The binder covers a patch of the target where a helix lies beside several strands, with leucines and tyrosines lining the surface and charged side chains in the nearby loops. The target is a Staphylococcus protein of the CDP-glycerol glycerophosphotransferase family, possibly just one domain of it.

Target sequence: MIEKSKVKEILKFASKPVKENLLNSKIRRNAYYLDCIRLHKVKGKEVLLESYHGVNFTGNAYALFRKLIESYPEYKCHIAIKDINDPMIKLLKEEYKRKNFSVVEYESKKYLKLLATCKYLLNDTSFMPYFIKREEQVYLNTWHGMALH

The binder is a 64-residue miniprotein that lays its helix across this patch and pairs its last strand with a target strand.

Starting binder sequence: MEDFRVRIFKKDDYYYLRATQGDKSAVYRFSKKTISYKEIKLIASFLYEALKNGIDVSGIEIIV

All structures and outcomes here are computed, with each verdict coming from a modelled interface and none from an experiment. Every variant is built on, and compared with, the current lead, meaning the best design so far. Substitutions are always in the binder.

## Variant 1: A50L

A50, on the binder helix, only grazes target N60 and T142. What happens with a leucine here?

Result: A50L is predicted to stabilize the complex greatly, and the variant becomes the current lead. Leucine rests against target N60, L64 and T142, probably filling space that alanine leaves empty.

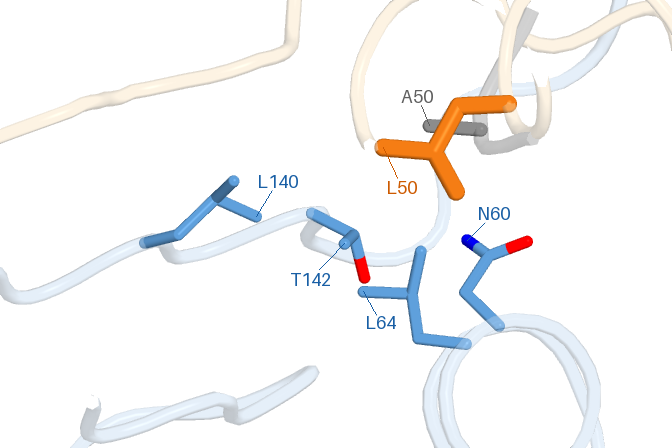
A50L, with the old side chain in gray, the new one in orange, and target N60, L64, L140 and T142 in blue. Dashes in these pictures mark polar contacts in a single prediction; the text follows the consensus of the predictions, so the two can differ.

## Variant 2: N53Q and I63R

Binder N53 brushes target A63, while binder I63 lies against target K133 and Y139 and pairs with the Y139 backbone. How do glutamine and arginine compare?

Result: Predicted affinity is about the same, and neither is kept. Q53 finds no lasting partner, while R63 repeats the isoleucine's contacts, perhaps because backbone pairing depends little on the side chain.

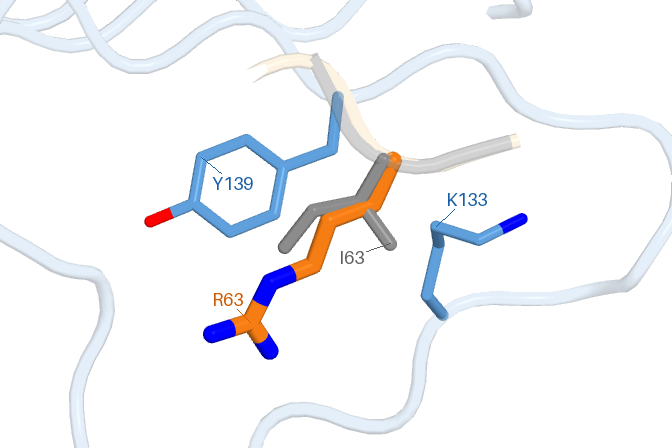
I63R beside target K133 and Y139.

## Variant 3: K41E

On the binder helix, K41 makes only glancing contact with target Y72. Does reversing its charge matter?

Result: The substitution is predicted to be harmless but is not adopted. E41 stays as peripheral as the lysine, which may explain the tolerance, although binder E39 loses its hydrogen bond to target Y120.

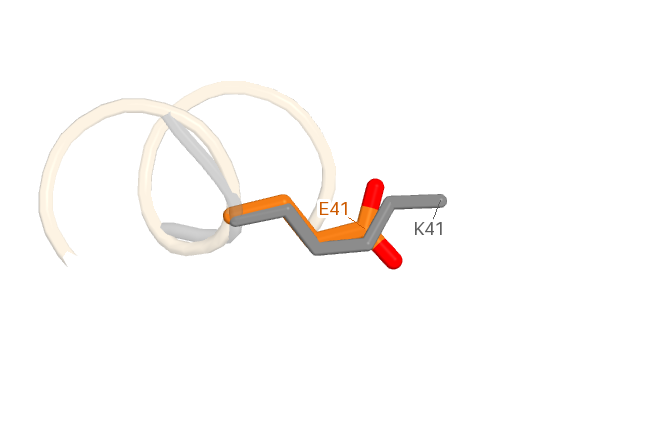
K41E, with no target residue near enough to be drawn.

## Variant 4: L42I

L42 reaches from the binder helix to target Y72, Y75 and Y120. What does its isomer do there?

Result: L42I is expected to reduce affinity, so leucine stays. Isoleucine meets only target Y72 and Y75, and the hydrogen bond from binder E39 to target Y120 disappears. Branching nearer the backbone probably fits this tyrosine cluster less well.

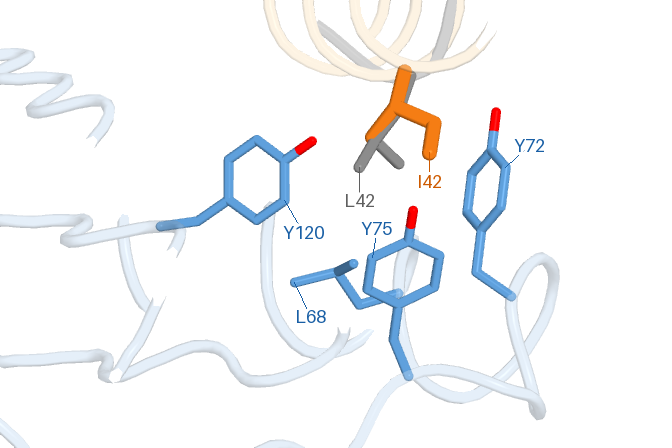
L42I among target L68, Y72, Y75 and Y120.

## Variant 5: E39I

E39, on the binder helix, forms a salt bridge with target K119 and a hydrogen bond with target Y120. What if it becomes nonpolar?

Result: E39I is predicted to be very harmful and is dropped. Isoleucine leans on target Y120 but can make neither polar interaction, the likely source of the loss.

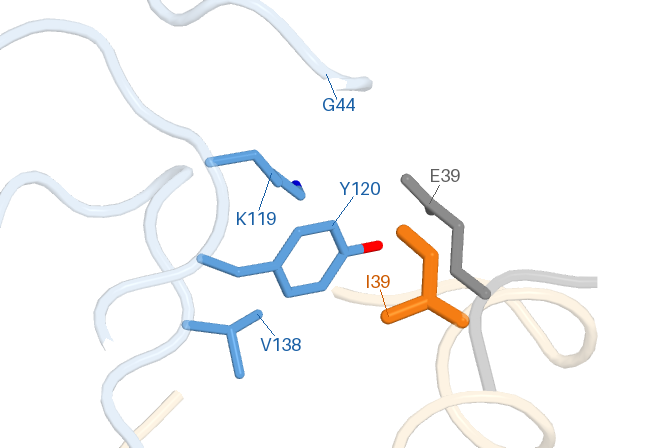
E39I with target G44, K119, Y120 and V138.

## Variant 6: L50D and I62Y

Binder L50 contacts target N60, L64 and T142, and I62, on the binder's last strand, contacts target L140. What follows from aspartate and tyrosine at these sites?

Result: The pair is predicted to destabilize the complex severely and is discarded. D50 trades its packing for a hydrogen bond to target N60, while Y62 touches target V138 and L140. Burying a charge is plausibly costly, but the tyrosine may share the blame.

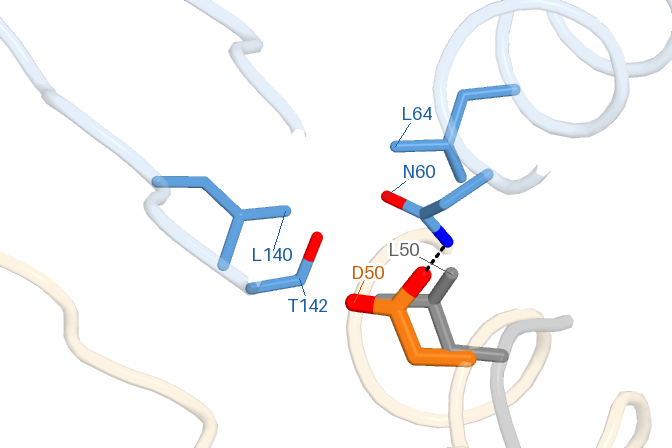
L50D facing target N60, L64, L140 and T142.

## Variant 7: K38R and K41P

Binder K38 sits near the like charge of target K45, and binder K41 skims target Y72. How does the helix respond to arginine and proline?

Result: Affinity is expected to fall sharply, so both lysines remain. R38 has no stable contact, P41 still skims target Y72, and binder I43 loses target V138. Proline lacks the backbone hydrogen a helix needs and is the likelier cause, though it is not tested alone.

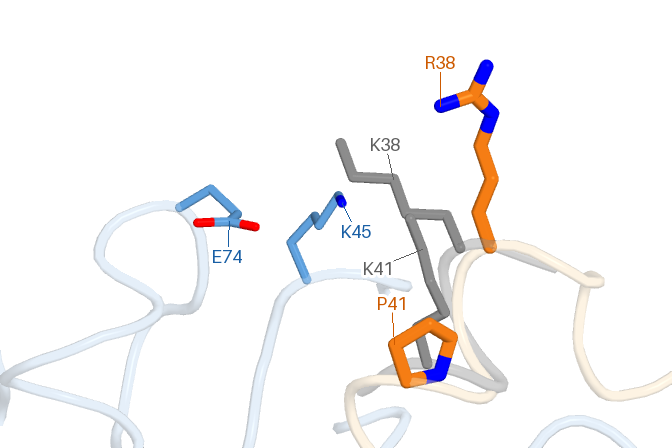
K38R and K41P with target K45 and E74.

## Variant 8: F46Y

From the binder helix, F46 nestles among target L64, L68, L122 and L140. What difference does an added hydroxyl make?

Result: F46Y is predicted to be highly harmful and is rejected. The binder can no longer be placed with confidence, so its new contacts are unknown. A hydroxyl among leucines would presumably be crowded and lack a hydrogen-bonding partner.

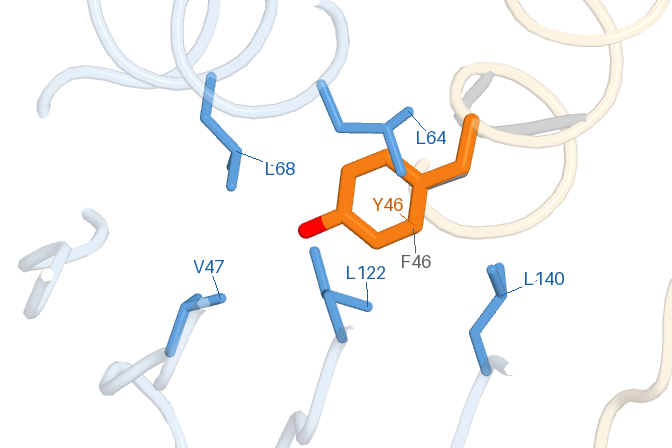
F46Y with target V47, L64, L68, L122 and L140.

## Variant 9: V64N

The binder ends in V64, which rests on target V138. How does a polar asparagine fare instead?

Result: V64N is expected to enhance affinity and joins the current lead. Asparagine lightly touches target K133, E135, Q137 and V138. It may suit this largely polar neighborhood, but such faint contacts do not explain the gain.

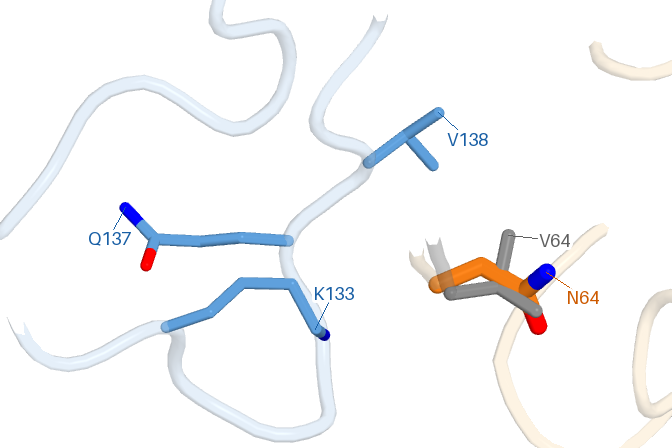
V64N near target K133, Q137 and V138.

## Variant 10: I43L

I43, on the binder helix, lies against target Y120 and V138. Does moving its branch point change anything?

Result: Little changes in predicted affinity, and isoleucine stays. Leucine reaches the same residues, suggesting that either shape fits.

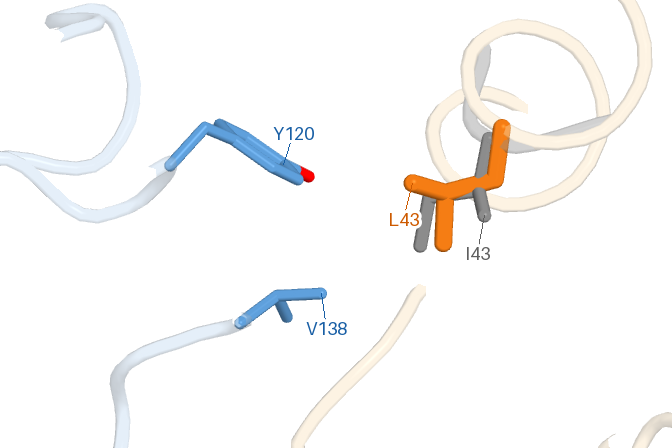
I43L against target Y120 and V138.

## Variant 11: I43L and I55Q

Binder I43 contacts target Y120 and V138, while I55, in the loop after the binder helix, contacts target N60. What if I43L comes with a glutamine at 55?

Result: Together they are predicted to be harmless, leaving the current lead in place. L43 keeps its partners, and Q55 hydrogen-bonds to target N60 and the backbone of target T142 and G145. These bonds may only repay the cost of shedding water.

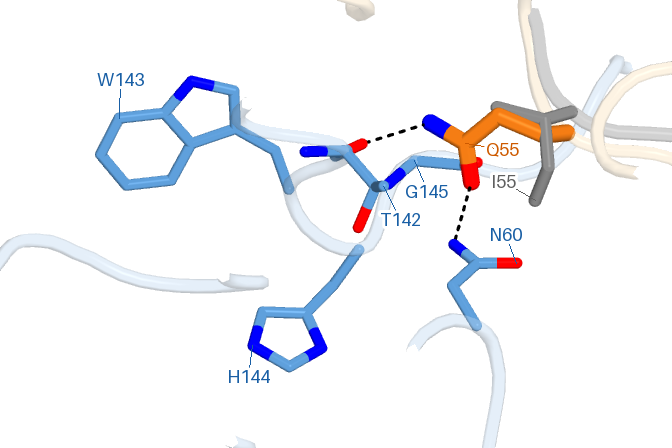
I55Q with target N60, T142, W143, H144 and G145.

## Variant 12: F46I and I63F

Binder F46 sits among the target leucines, and binder I63 lies along target K133 and Y139. What comes of removing a ring at one site and adding one at the other?

Result: The complex is predicted to be about as stable, and neither substitution is retained. I46 keeps target L64, L68 and L122 but loses L140, while F63 preserves the strand contacts. A ring at 46 seems dispensable, though opposing effects could cancel.

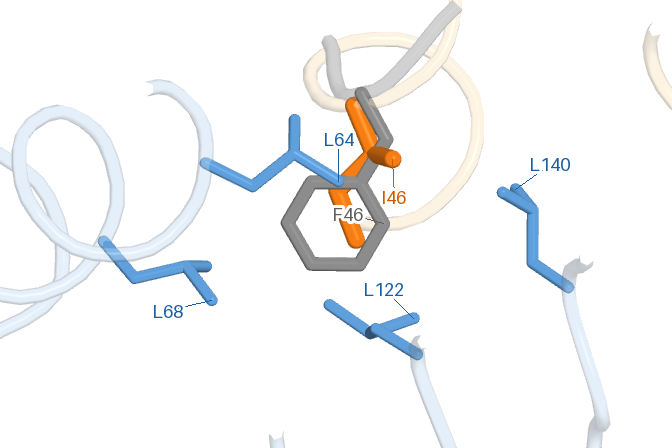
F46I amid target L64, L68, L122 and L140.

## Variant 13: I35V, F46L, G59M and E61Q

In the binder loops, I35 grazes target K119 and V138, and G59 grazes target N141, T142 and W143. Binder F46 occupies the leucine patch, and binder E61 hydrogen-bonds to target W143 and the N141 backbone. What do these four substitutions do together?

Result: The set is predicted to be helpful, and all four are carried forward. V35 remains marginal, and L46 contacts just target L64 and L68. M59 meets target G145, while Q61 keeps the hydrogen bonds and adds packing against target W143. That new packing may contribute, but no substitution can be singled out.

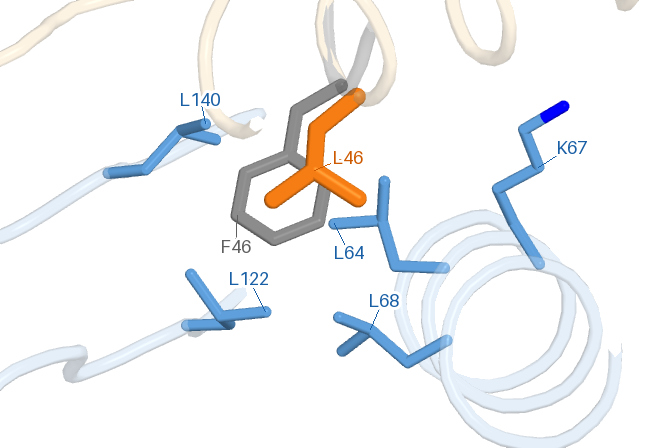
F46L with target L64, K67, L68, L122 and L140.

## Variant 14: S45D

S45, on the binder helix, touches target Y72 and hydrogen-bonds to it. What is the effect of a negative charge here?

Result: Expected affinity holds steady, and serine is retained. Aspartate makes the same contacts, so either small polar side chain seems to serve.

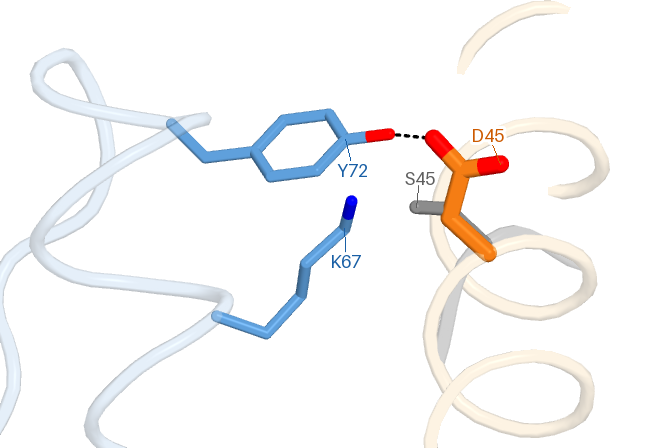
S45D beside target K67 and Y72.

## Variant 15: L50I and I60T

Binder L50 presses against target N60, L64 and T142, while I60, in a binder loop, brushes target L140 and N141. How do isoleucine and threonine perform?

Result: The pair is expected to reduce affinity greatly and is set aside. I50 loses target N60, and T60 makes only faint contacts. Leucine's shape may matter at 50, or threonine may unsettle the binder loop; this variant cannot separate the two.

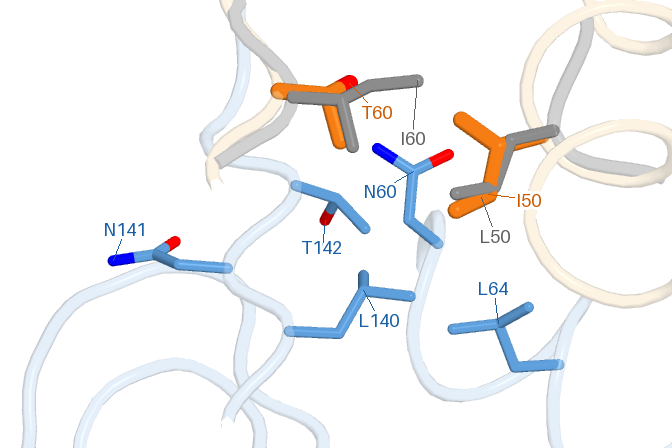
L50I and I60T with target N60, L64, L140, N141 and T142.

## Variant 16: T34V and I55Q

T34, in a binder loop, hydrogen-bonds through its backbone to target K119, and binder I55 now rests on target T142. What happens with valine and glutamine?

Result: This combination is predicted to stabilize the complex and becomes the current lead. V34 keeps the backbone bond and gains contact with target E136, while Q55 bonds to the backbone of target T142 and W143. Since I55Q brings no evident gain in variant 11, the benefit may come from valine or from glutamine's altered surroundings.

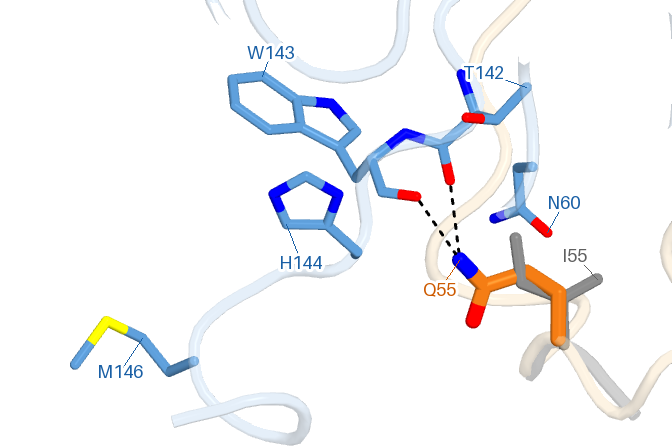
I55Q with target N60, T142, W143, H144 and M146.

## Variant 17: E39K and L42Q

Binder E39 pairs with target K119 and Y120, and binder L42 sits in the tyrosine cluster. What do lysine and glutamine bring?

Result: They are predicted to be very harmful, and neither is kept. K39 hydrogen-bonds to target Y75 and the G44 backbone, and Q42 to target E74 and Y75. These bonds apparently cannot replace the salt bridge and both positions' contacts with target Y120.

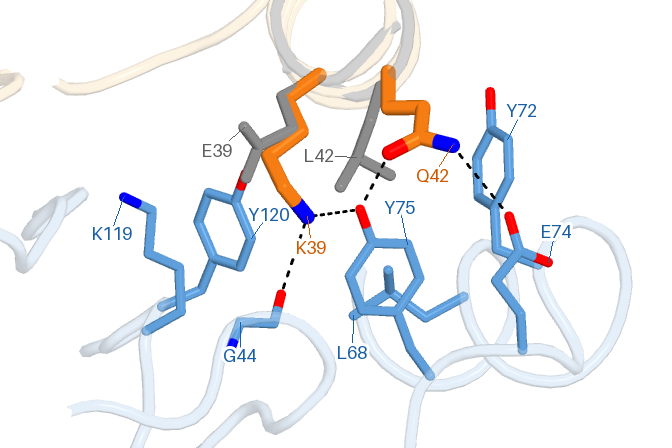
E39K and L42Q with target G44, Y72, E74, Y75, K119 and Y120.

## Variant 18: I43Y

In the current lead, I43 leans on target Y120 alone. How does a larger, aromatic side chain compare?

Result: A large drop in affinity is expected, so isoleucine remains. Tyrosine touches target Y120 and V138, which does not explain the loss; its bulk or hydroxyl may fit poorly.

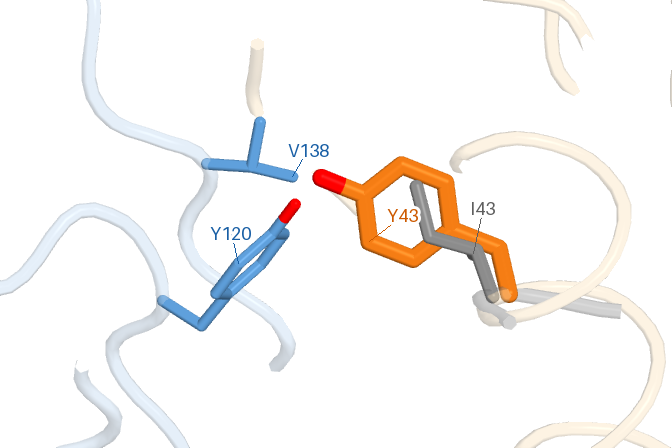
I43Y against target Y120 and V138.

## Variant 19: D3N and I43L

D3, near the start of the binder chain, has no lasting target contact, and binder I43 touches target Y120. Do asparagine and leucine shift the outcome?

Result: The pair is predicted to be harmless, and the current lead stands. N3 still has no partner. L43 reaches target Y120 and V138, as tyrosine does, suggesting that side-chain size or polarity matters more here than the added contact.

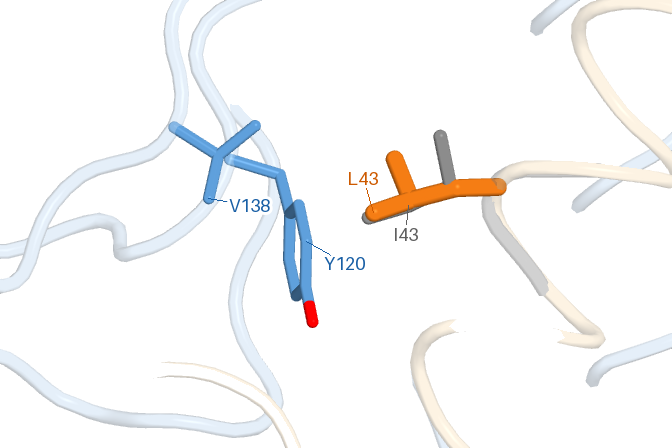
I43L beside target Y120 and V138.

## What this target wants

The best design is variant 16, which carries T34V, I35V, F46L, A50L, I55Q, G59M, E61Q and V64N. Its interface is modelled with confidence, and its predicted binding is far better than that of the starting design.

Final binder sequence: MEDFRVRIFKKDDYYYLRATQGDKSAVYRFSKKVVSYKEIKLIASLLYELLKNGQDVSMIQIIN

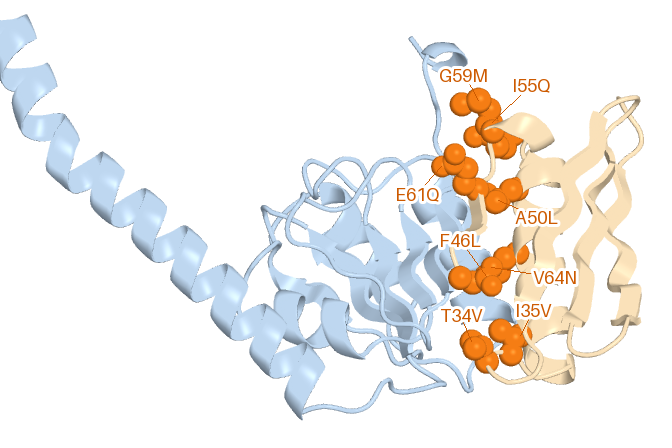
The final complex, with the target in pale blue, the binder in pale orange and the side chains that differ from the start as orange spheres.

The predictions favor a helix with a closely fitted nonpolar face. Leucine at binder position 50, against target N60, L64 and T142, gives the clearest single gain. Position 42 favors leucine among the target tyrosines, 43 accepts isoleucine or leucine, and 46 suits a nonpolar side chain facing target L64 and L68. Beside this face, binder E39 supplies the favored charge opposite target K119.

Binder positions 61 and 63 pair through their backbones with target N141 and Y139, and they keep that pairing with every side chain tried. Asparagine is favored at binder position 64, whereas the other retained substitutions outside the helix are supported only in combination.

The predictions disfavor tyrosine at binder positions 43 and 46, isoleucine at 42, and loss of the glutamate at 39. With less certainty, because they come in pairs with other substitutions, they also argue against proline in the helix and against replacing L50. Extra hydrogen bonds alone do not guarantee a predicted gain, especially when they come at the expense of packing.